An arginine in a loop of the DUF2249 domain-containing protein from Vibrio tapetis sits at the centre of our target site. To one side lies a proline-rich stretch, and to the other a patch formed by an isoleucine and a phenylalanine.

The target sequence: MDLQQVTSLDVSELEPPQPMQLITAALQKLAIGEVVSVKHRRIPFPLFDMLAGRFDYFCDEITSSHYQIYFWQLKDSKAKALAEHLSLNSRSKDQRDLEKLDLEKLALKKLGNHKSSSEHDK

We start from a 64-residue minibinder that lays two helices across this site: MSKKELAELLLRYAKDFIDNYVEKVIEYYKEKGNEISDEEIEEKYREGYEELEEFFDILLEQNQ

Modelled complex:
Amino acid sequence: MDLQQVTSLDVSELEPPQPMQLITAALQKLAIGEVVSVKHRRIPFPLFDMLAGRFDYFCDEITSSHYQIYFWQLKDSKAKALAEHLSLNSRSKDQRDLEKLDLEKLALKKLGNHKSSSEHDK
Amino acid sequence: MSKKELAELLLRYAKDFIDNYVEKVIEYYKEKGNEISDEEIEEKYREGYEELEEFFDILLEQNQ
């Protein structure tokens, strides 16, 4: 079922080392056709370096303090398509949710983040 | 190597790690056609420190 294809984590309010612990634990269990979807308050570049050549991923910036990251197995085109679908749906929802929680910080950054996501596609 | 020499080495690597983290954040935003403010850069240094903590805490736990 679709629920078994996606593991969703929100580590955005967790303290080190919990974000990396939870993400790596989920990746250890990740199967073909599945996606790990992570909400994080920072871009975990050291994790990306550690995963290079073992997993595919992309990172969406929602605000300067909120990111949505998707991981899947290398060469898994079904999981990649699922992650892209989740990304499109999640960005609209996350924008509304963040506006309810932190409008000052979001308003300051929103102009740049929105342009970045749209402009780099073309 | 002495304890002092080890401490100086680790401090240098920690500073380099955090500097590199902030550079990668700046590059991420540049690729998206954006810039981050000086105030936001200060926050990214704090985030780099948190990434350093994650990395070392994981390694210490894995070598228990």
């Amino acid at each position: 079922m679709d629920l078994q294809q996606v593991t969703s984590l929100d580590v955005s309010e967790l303290e080190p080392p919990q974000p990396m612990q939870l993400i790596t634990a989920a990746l250890q269990k990740l199967a073909i056709g599945e996606v790990v979807s992570v909400k994080h308050r920072r871009i975990p570049f050291p994790l990306f370096d550690m995963l290079a050549g073992r997993f595919d991923y992309f990172c969406d910036e929602i605000t300067s303090s909120h990111y949505q990251i998707y991981f899947w197995q290398l060469k898994d085109s079904k999981a990649k398509a699922l992650a892209e679908h989740l990304s499109l749906n999640s960005r609209s929802k996350d924008q509304r949710d963040l506006e309810k929680l932190d409008l000052e910080k979001l308003a300051l950054k929103k102009l740049g983040n929105h342009k970045s996501s749209s402009e780099h596609d073309k | 190597m002495s304890k002092k020499e080890l401490a100086e080495l680790l401090l240098r690597y920690a500073k380099d790690f955090i500097d590199n983290y902030v550079e990668k954040v700046i590059e991420y935003y540049k690729e998206k056609g954006n810039e981050i403010s000086d105030e936001e850069i200060e926050e990214k240094y704090r985030e780099g420190y948190e990434e350093l903590e994650e990395f070392f805490d994981i390694l210490l736990e894995q070598n228990q």

Every structure here is computed, and every effect on binding is a judgment drawn from a modelled interface, with nothing measured. Each variant is built on the best design so far, which we call the template, and all substitutions are in the binder.

## Y21G and E31R

On the binder's first helix, Tyr21 hydrogen-bonds to the backbone of target Ile43 and rests against Ile43, Phe45 and Pro46. Binder Glu31 makes no lasting contact. Is the Y21G, E31R version a better binder than the template?

No, it is predicted to be far poorer. Neither new residue engages the target, and the binder sits differently. Glycine probably costs both the ring's contacts and some helix stability.

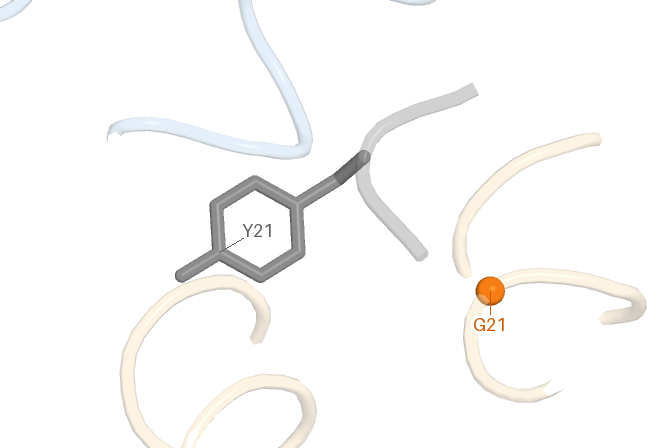
Y21G with the old binder laid onto the new pose, the old side chain gray and the new orange, while target residues, blue elsewhere, are too distant to draw. In every panel, a dashed line is a polar contact in that particular model; the description keeps to bonds found in a majority of the models.

## Y21H and I58V

Binder Tyr21 lies on the target's Ile43 patch, while Ile58, on the second helix, meets target Pro17, Met20 and Gln21. Is there any binding benefit from Y21H with I58V?

None: the pair is a large predicted liability, and the binder cannot be placed reliably. Both side chains shrink, which may loosen both helices' hold.

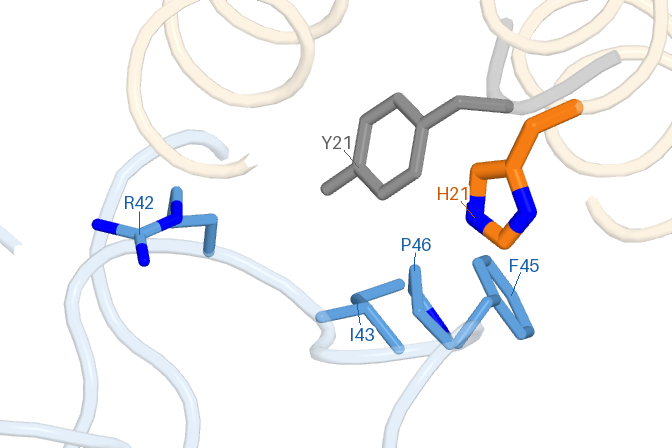
Y21H laid onto the template's pose, with target Arg42, Ile43, Phe45 and Pro46.

## K32R and E40D

Binder Lys32 only grazes target Cys59, as binder Glu40 does target Ser64. Would the K32R, E40D variant bind better or worse?

Better, by prediction, and it becomes the template. Both charges are preserved and both contacts remain marginal, so the contacts do not explain the gain.

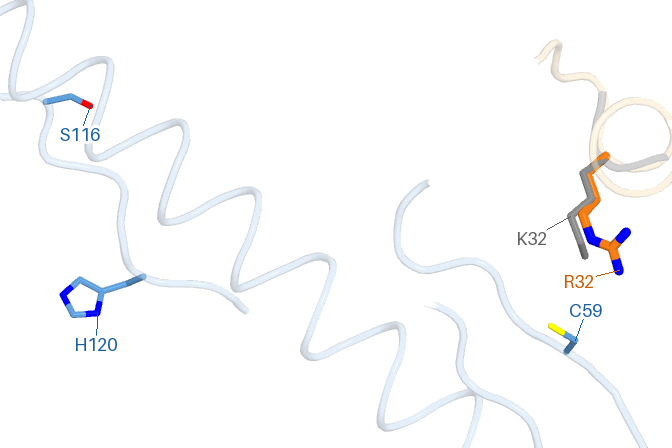
K32R with target Cys59, Ser116 and His120.

## F17L and E54A

Binder Phe17 leans on target Pro46. Binder Glu54 nestles among target Pro16, Pro17, Pro19 and Met20, hydrogen-bonds to the Met20 backbone and forms a salt bridge with Arg42, our central arginine. Is F17L with E54A positive, negative or null for affinity?

Strongly negative, the prediction says, and no dependable pose emerges. Alanine cannot supply glutamate's polar bonds, a plausible cause, though the lost ring may also matter.

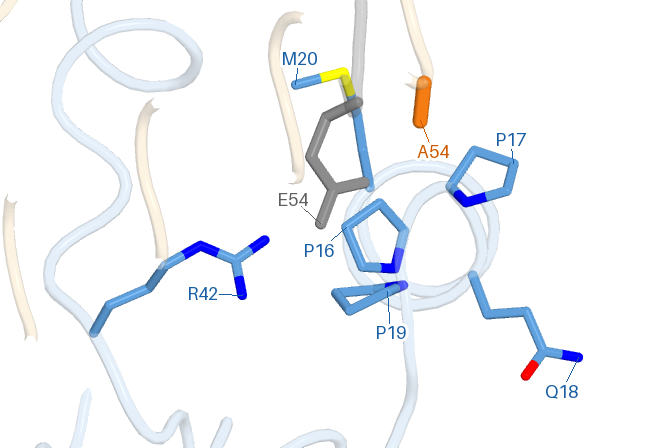
E54A laid onto the template's pose, with target Pro16 through Met20 and Arg42.

## R32H and E51N

Binder Arg32 brushes target Cys59. Binder Glu51 pairs with target Arg42 and lies against Pro44 and Pro46. Does R32H with E51N make a better binder?

No, a much poorer one is predicted. His32 still skims Cys59, but Asn51 keeps only Pro46. Binder Tyr21 also loses its packing on target Ile43 and Pro46, and binder Tyr28 leaves Phe45. Removing the salt bridge may unsettle the neighbouring helix too.

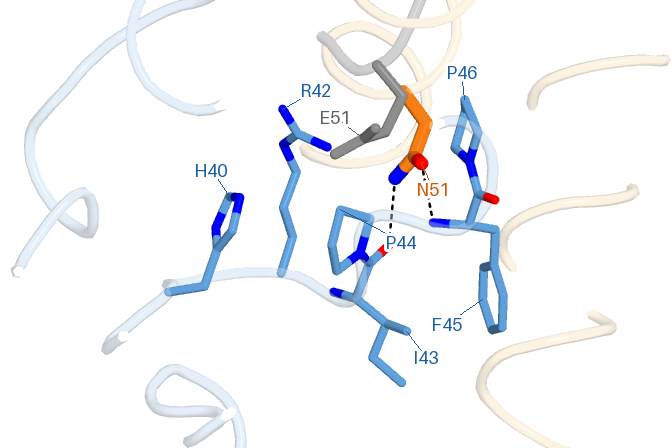
E51N with target Arg42, Pro44 and Pro46.

## K44F and E51Y

Binder Lys44 hydrogen-bonds to target Tyr67 and the Ser64 backbone, and binder Glu51 holds target Arg42. Does binding gain anything from K44F with E51Y?

Nothing, and the computed penalty is large. The binder's position becomes uncertain. Phenylalanine cannot donate lysine's hydrogen bonds and tyrosine lacks glutamate's charge, so either could be responsible.

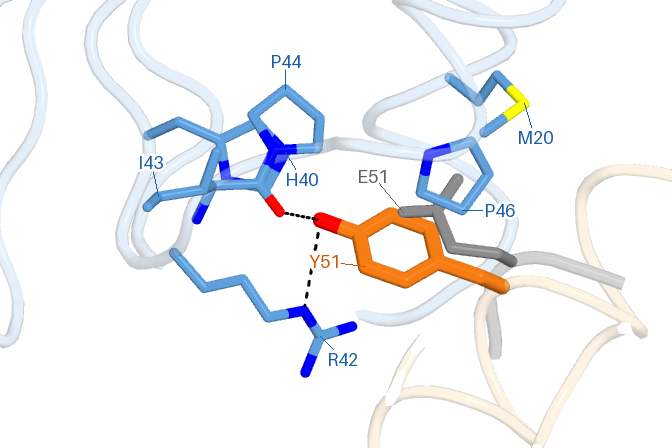
E51Y with target Met20, His40, Arg42 and Pro44.

## Y28A and E54D

Binder Tyr28 covers target Ile43, Phe45, Cys59 and Glu61, hydrogen-bonding to the backbone at Cys59 and Glu61. Binder Glu54 spans target Met20 and Arg42. Should Y28A with E54D bind better or worse than the template?

Far worse, as modelled, with no trustworthy placement. Alanine probably leaves a gap where the ring sits, and aspartate keeps the charge but has less reach.

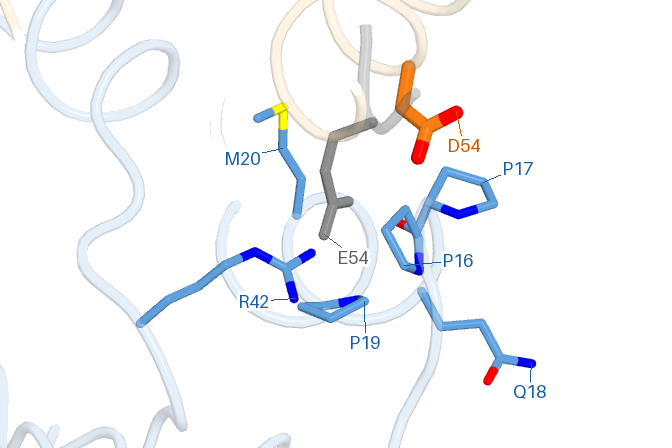
E54D with target Pro16 through Met20 and Arg42.

## E51R and I58H

Binder Glu51 offsets the charge of target Arg42, and binder Ile58 gives target Pro17 and Met20 a nonpolar partner. How would you rate E51R with I58H for affinity?

Most likely very negative, since the prediction is much poorer and settles on no clear pose. An arginine facing Arg42 should be repelled, and histidine may be too polar to replace isoleucine.

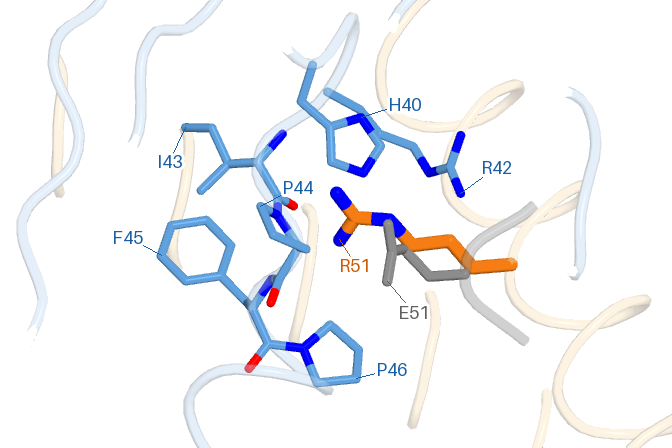
E51R laid onto the template's pose, with target Arg42, Pro44 and Pro46.

## E50W and E51I

Binder Glu50 forms salt bridges with target Arg41 and Arg42 and touches Pro16, but lies near the like charge of target Glu15. Its neighbour Glu51 also pairs with Arg42. Is the E50W, E51I version the better binder?

No, it is expected to be far weaker, and its contacts cannot be read with confidence. Hydrophobic replacements presumably leave the target's arginines short of countercharge.

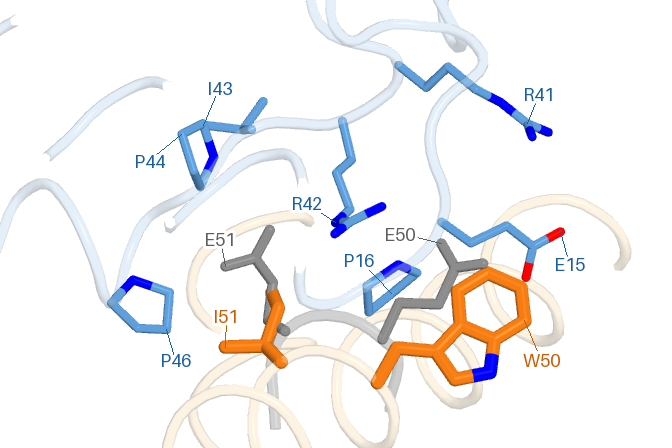
E50W and E51I with target Glu15, Pro16, Arg41 and Arg42.

## K24R and Y28F

Binder Lys24 lies along target Phe45 and pairs with Asp49. Binder Tyr28 offers its ring to the Ile43 patch and its hydroxyl to the target backbone. Any benefit from K24R with Y28F?

Yes, a predicted benefit, and both substitutions join the template. Arg24 keeps lysine's contacts, while Phe28 stays on target Ile43, Cys59 and Glu61 without the hydrogen bonds or Phe45. Binder Tyr21 loses target Pro46, and binder Glu50 loses Pro16. The hydroxyl seems dispensable, but these contacts do not account for the improvement.

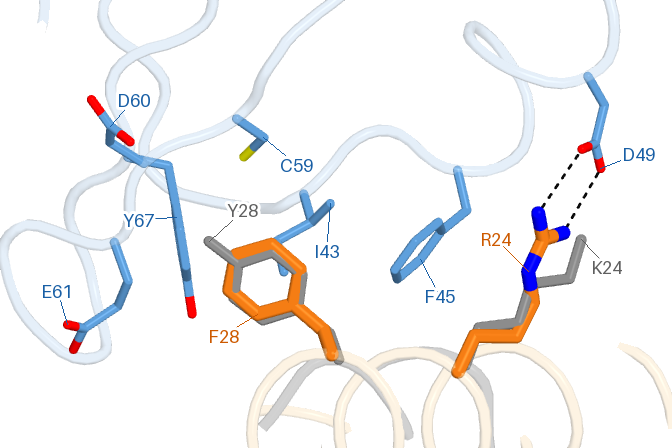
Y28F and K24R with target Ile43, Phe45, Asp49, Cys59 and Glu61.

## E54N and F55L

Binder Glu54 links the target's proline-rich stretch to Arg42, and binder Phe55 touches target Met50. Would E54N with F55L bind better or worse?

Worse, by prediction. Asn54 retains only target Pro16, and Leu55 meets Pro46. Binder Glu50 regains Pro16, but binder Glu53 loses it and Glu51 leaves target Pro44. A shorter, neutral amide apparently cannot maintain the link.

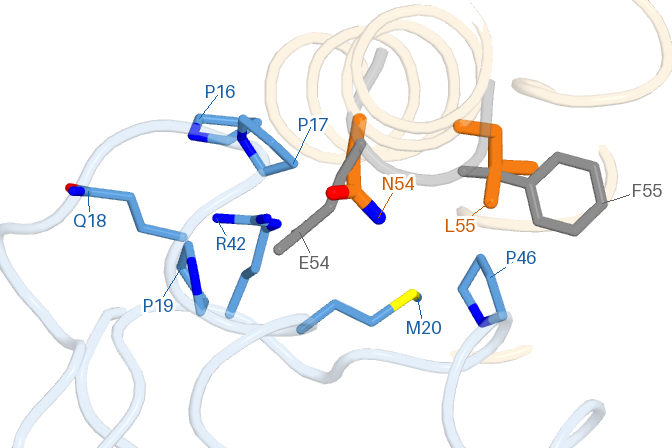
E54N and F55L with target Pro16, Met20, Arg42 and Pro46.

## F28K and E51M

Binder Phe28 rests on target Ile43, Cys59 and Glu61, and binder Glu51 on Arg42, Pro44 and Pro46. Is F28K with E51M positive, negative or null?

Heavily negative for predicted affinity, with no convincing arrangement of the complex. The pair puts a charge on a largely nonpolar patch and removes one beside Arg42, and both probably hurt.

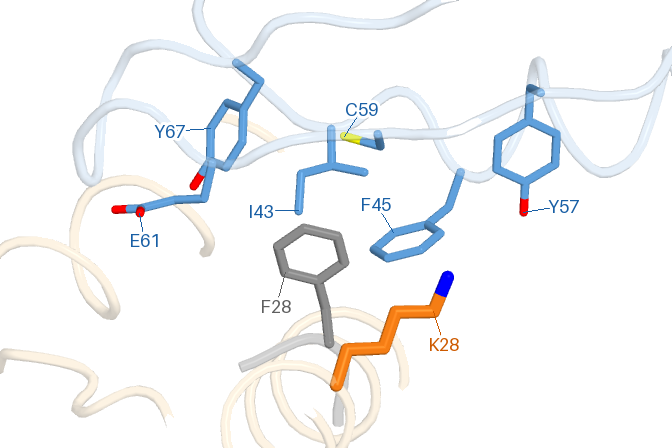
F28K laid onto the template's pose, with target Ile43, Phe45, Cys59 and Glu61.

## R24E and E47K

Binder Arg24 contacts target Phe45 and Asp49, while binder Glu47 lies against target Arg42. Do the charge reversals R24E and E47K give a better binder?

No, the computed result is far poorer, and the pose is unresolved. Each new side chain would face its own charge, so repulsion is the natural suspect.

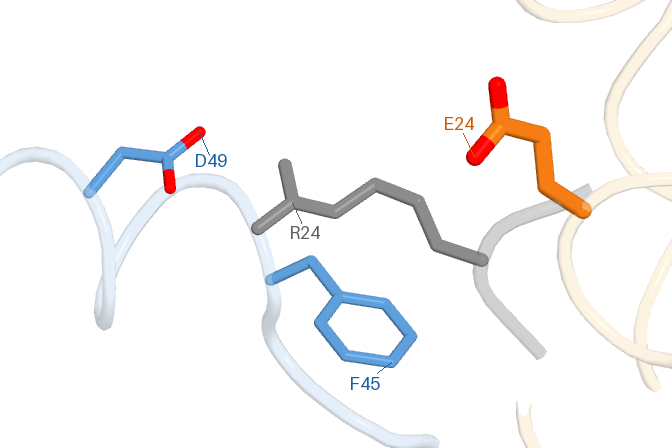
R24E laid onto the template's pose, with target Phe45 and Asp49.

## K44H and E50W

Binder Lys44 bonds to target Ser64 and Tyr67, and binder Glu50 to Arg41 and Arg42. Is anything gained from K44H with E50W?

No, the pair is a predicted liability. His44 keeps only the Tyr67 bond, and Trp50 spreads over target Glu15, Pro16 and Arg42. Binder Val25 gains target Ile43, binder Glu47 forms a salt bridge with Arg42, and binder Phe55 shifts from Met50 to Pro46. These additions seem not to repay the lost polar bonds.

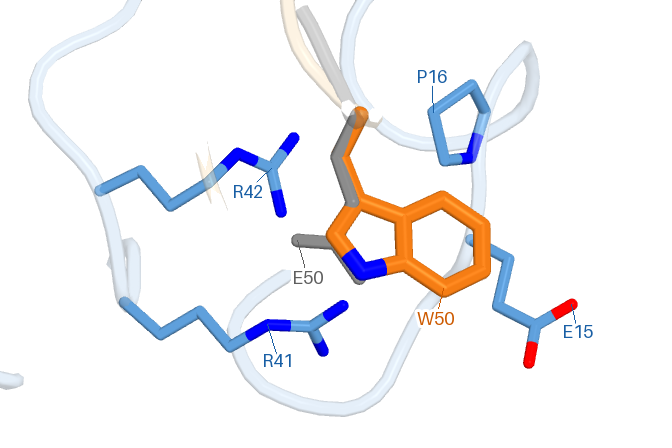
E50W with target Glu15, Pro16, Arg41 and Arg42.

## E50W and E51W

Binder Glu50 and Glu51 both pair with target Arg42, and Glu50 with Arg41 too. Would E50W with E51W bind better or worse?

Much worse, as modelled. Trp50 touches target Arg41, Trp51 covers Met20, His40, Arg42, Pro44 and Pro46, and binder Phe55 reaches Met20. Yet the glutamates' salt bridges vanish, binder Tyr21 lets go of target Ile43, and binder Glu53 leaves Pro16. Bulk appears a poor substitute for charge here.

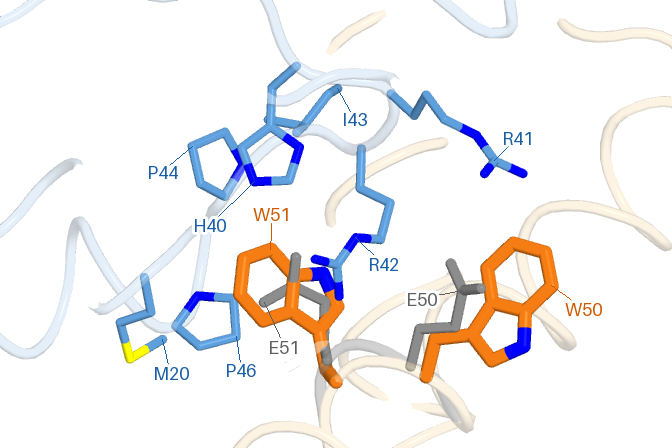
E51W and E50W with target Met20, His40, Arg41, Arg42 and Pro44.

## E47D and D57L

Binder Glu47 sits against target Arg42, and binder Asp57 against target Pro17. Do you rate E47D with D57L positive, negative or null for affinity?

Positive, the prediction says, and this becomes the template. Asp47 stays on Arg42 and Leu57 covers both Pro16 and Pro17, although binder Phe55 loses target Met50. Leucine plausibly suits proline rings better than a carboxylate does, but neither substitution is tested alone.

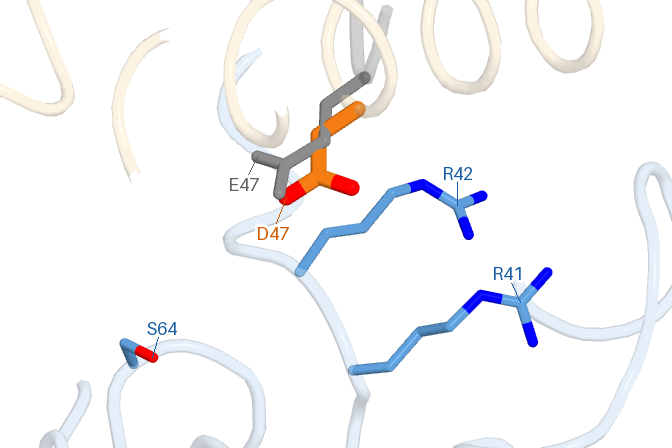
E47D with target Arg41, Arg42 and Ser64.

## F17K and E54D

Binder Phe17 touches target Pro46, and binder Glu54 reaches past the prolines to the backbone of target Met20. Is the F17K, E54D version better than the template?

No, it is predicted to bind less well. Lys17 finds no stable partner. Asp54 keeps the Arg42 salt bridge and most of the packing, but loses Pro19 and the backbone hydrogen bond, suggesting that length matters as well as charge.

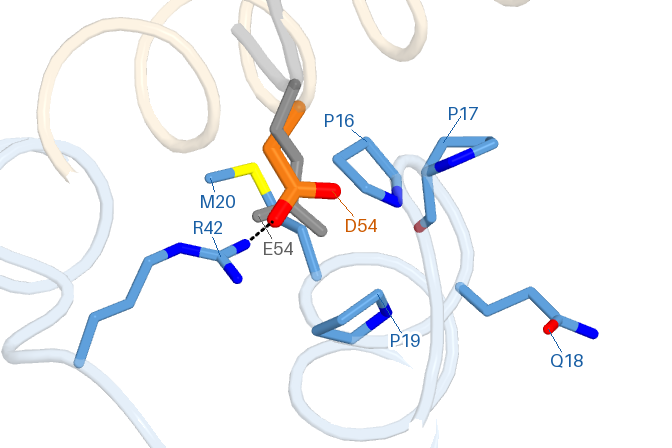
E54D with target Pro16, Pro17, Pro19, Met20 and Arg42.

## V25A and E54D

Binder Val25 presses on target Phe45, and binder Glu54 again ties Met20 to Arg42. Does V25A with E54D help binding?

No, the predicted loss is large. Ala25 scarcely reaches Phe45, and Asp54 again misses Pro19 and the Met20 backbone, though binder Glu43 gains a hydrogen bond to target Ser64. Since this variant and the previous one share E54D, the steeper fall suggests that V25A costs more than F17K.

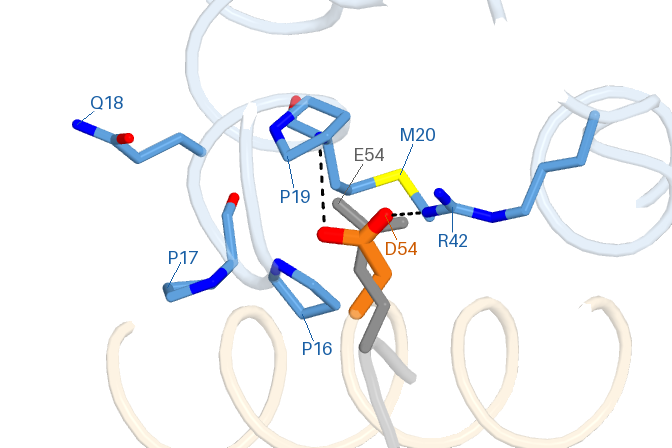
E54D beside target Pro16 through Met20 and Arg42.

## What this target wants

The best design carries K24R, Y28F, K32R, E40D, E47D and D57L. It is predicted to bind far better than the start, with a confidently modelled interface.

Its sequence: MSKKELAELLLRYAKDFIDNYVERVIEFYKERGNEISDEDIEEKYRDGYEELEEFFLILLEQNQ

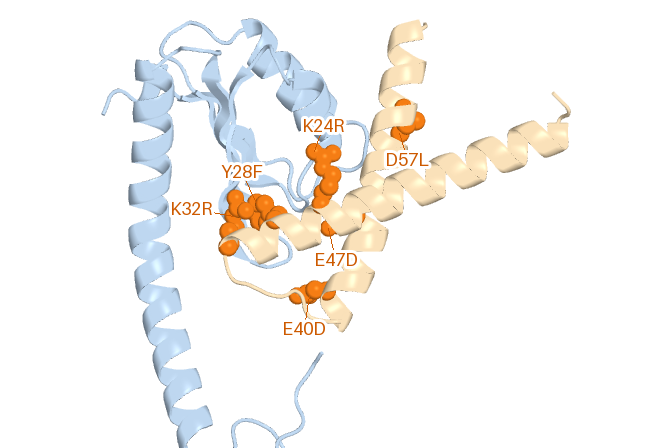
The final complex, target pale blue and binder pale orange, with side chains that differ from the start as orange spheres.

The predictions favor acidic side chains around target Arg42. On the binder's second helix, Glu50, Glu51 and Glu54 supply the salt bridges, with an acid alongside at position 47. Glutamate seems to suit position 54 because it also reaches the target's Met20 backbone. Further along, the favored design sets aliphatic Leu57 and Ile58 against the proline-rich stretch, while Lys44, toward the helix's other end, bonds to target Ser64 and Tyr67.

On the first helix, the predictions favor covering target Ile43, Phe45 and Pro46 with Phe17, Tyr21, Val25 and an aromatic ring at 28, with a positive residue at 24 facing target Asp49. At the edge, binder Tyr29 hydrogen-bonds to target Glu61 and Tyr67, and in the final model binder Arg32 bonds to the backbone of target Cys59.

They disfavor shrinking the side chains on the nonpolar patch, reversing complementary charges, shortening Glu54, and trading the central glutamates for neutral or bulky residues. Because the substitutions all come in pairs, each preference at a single position remains an inference.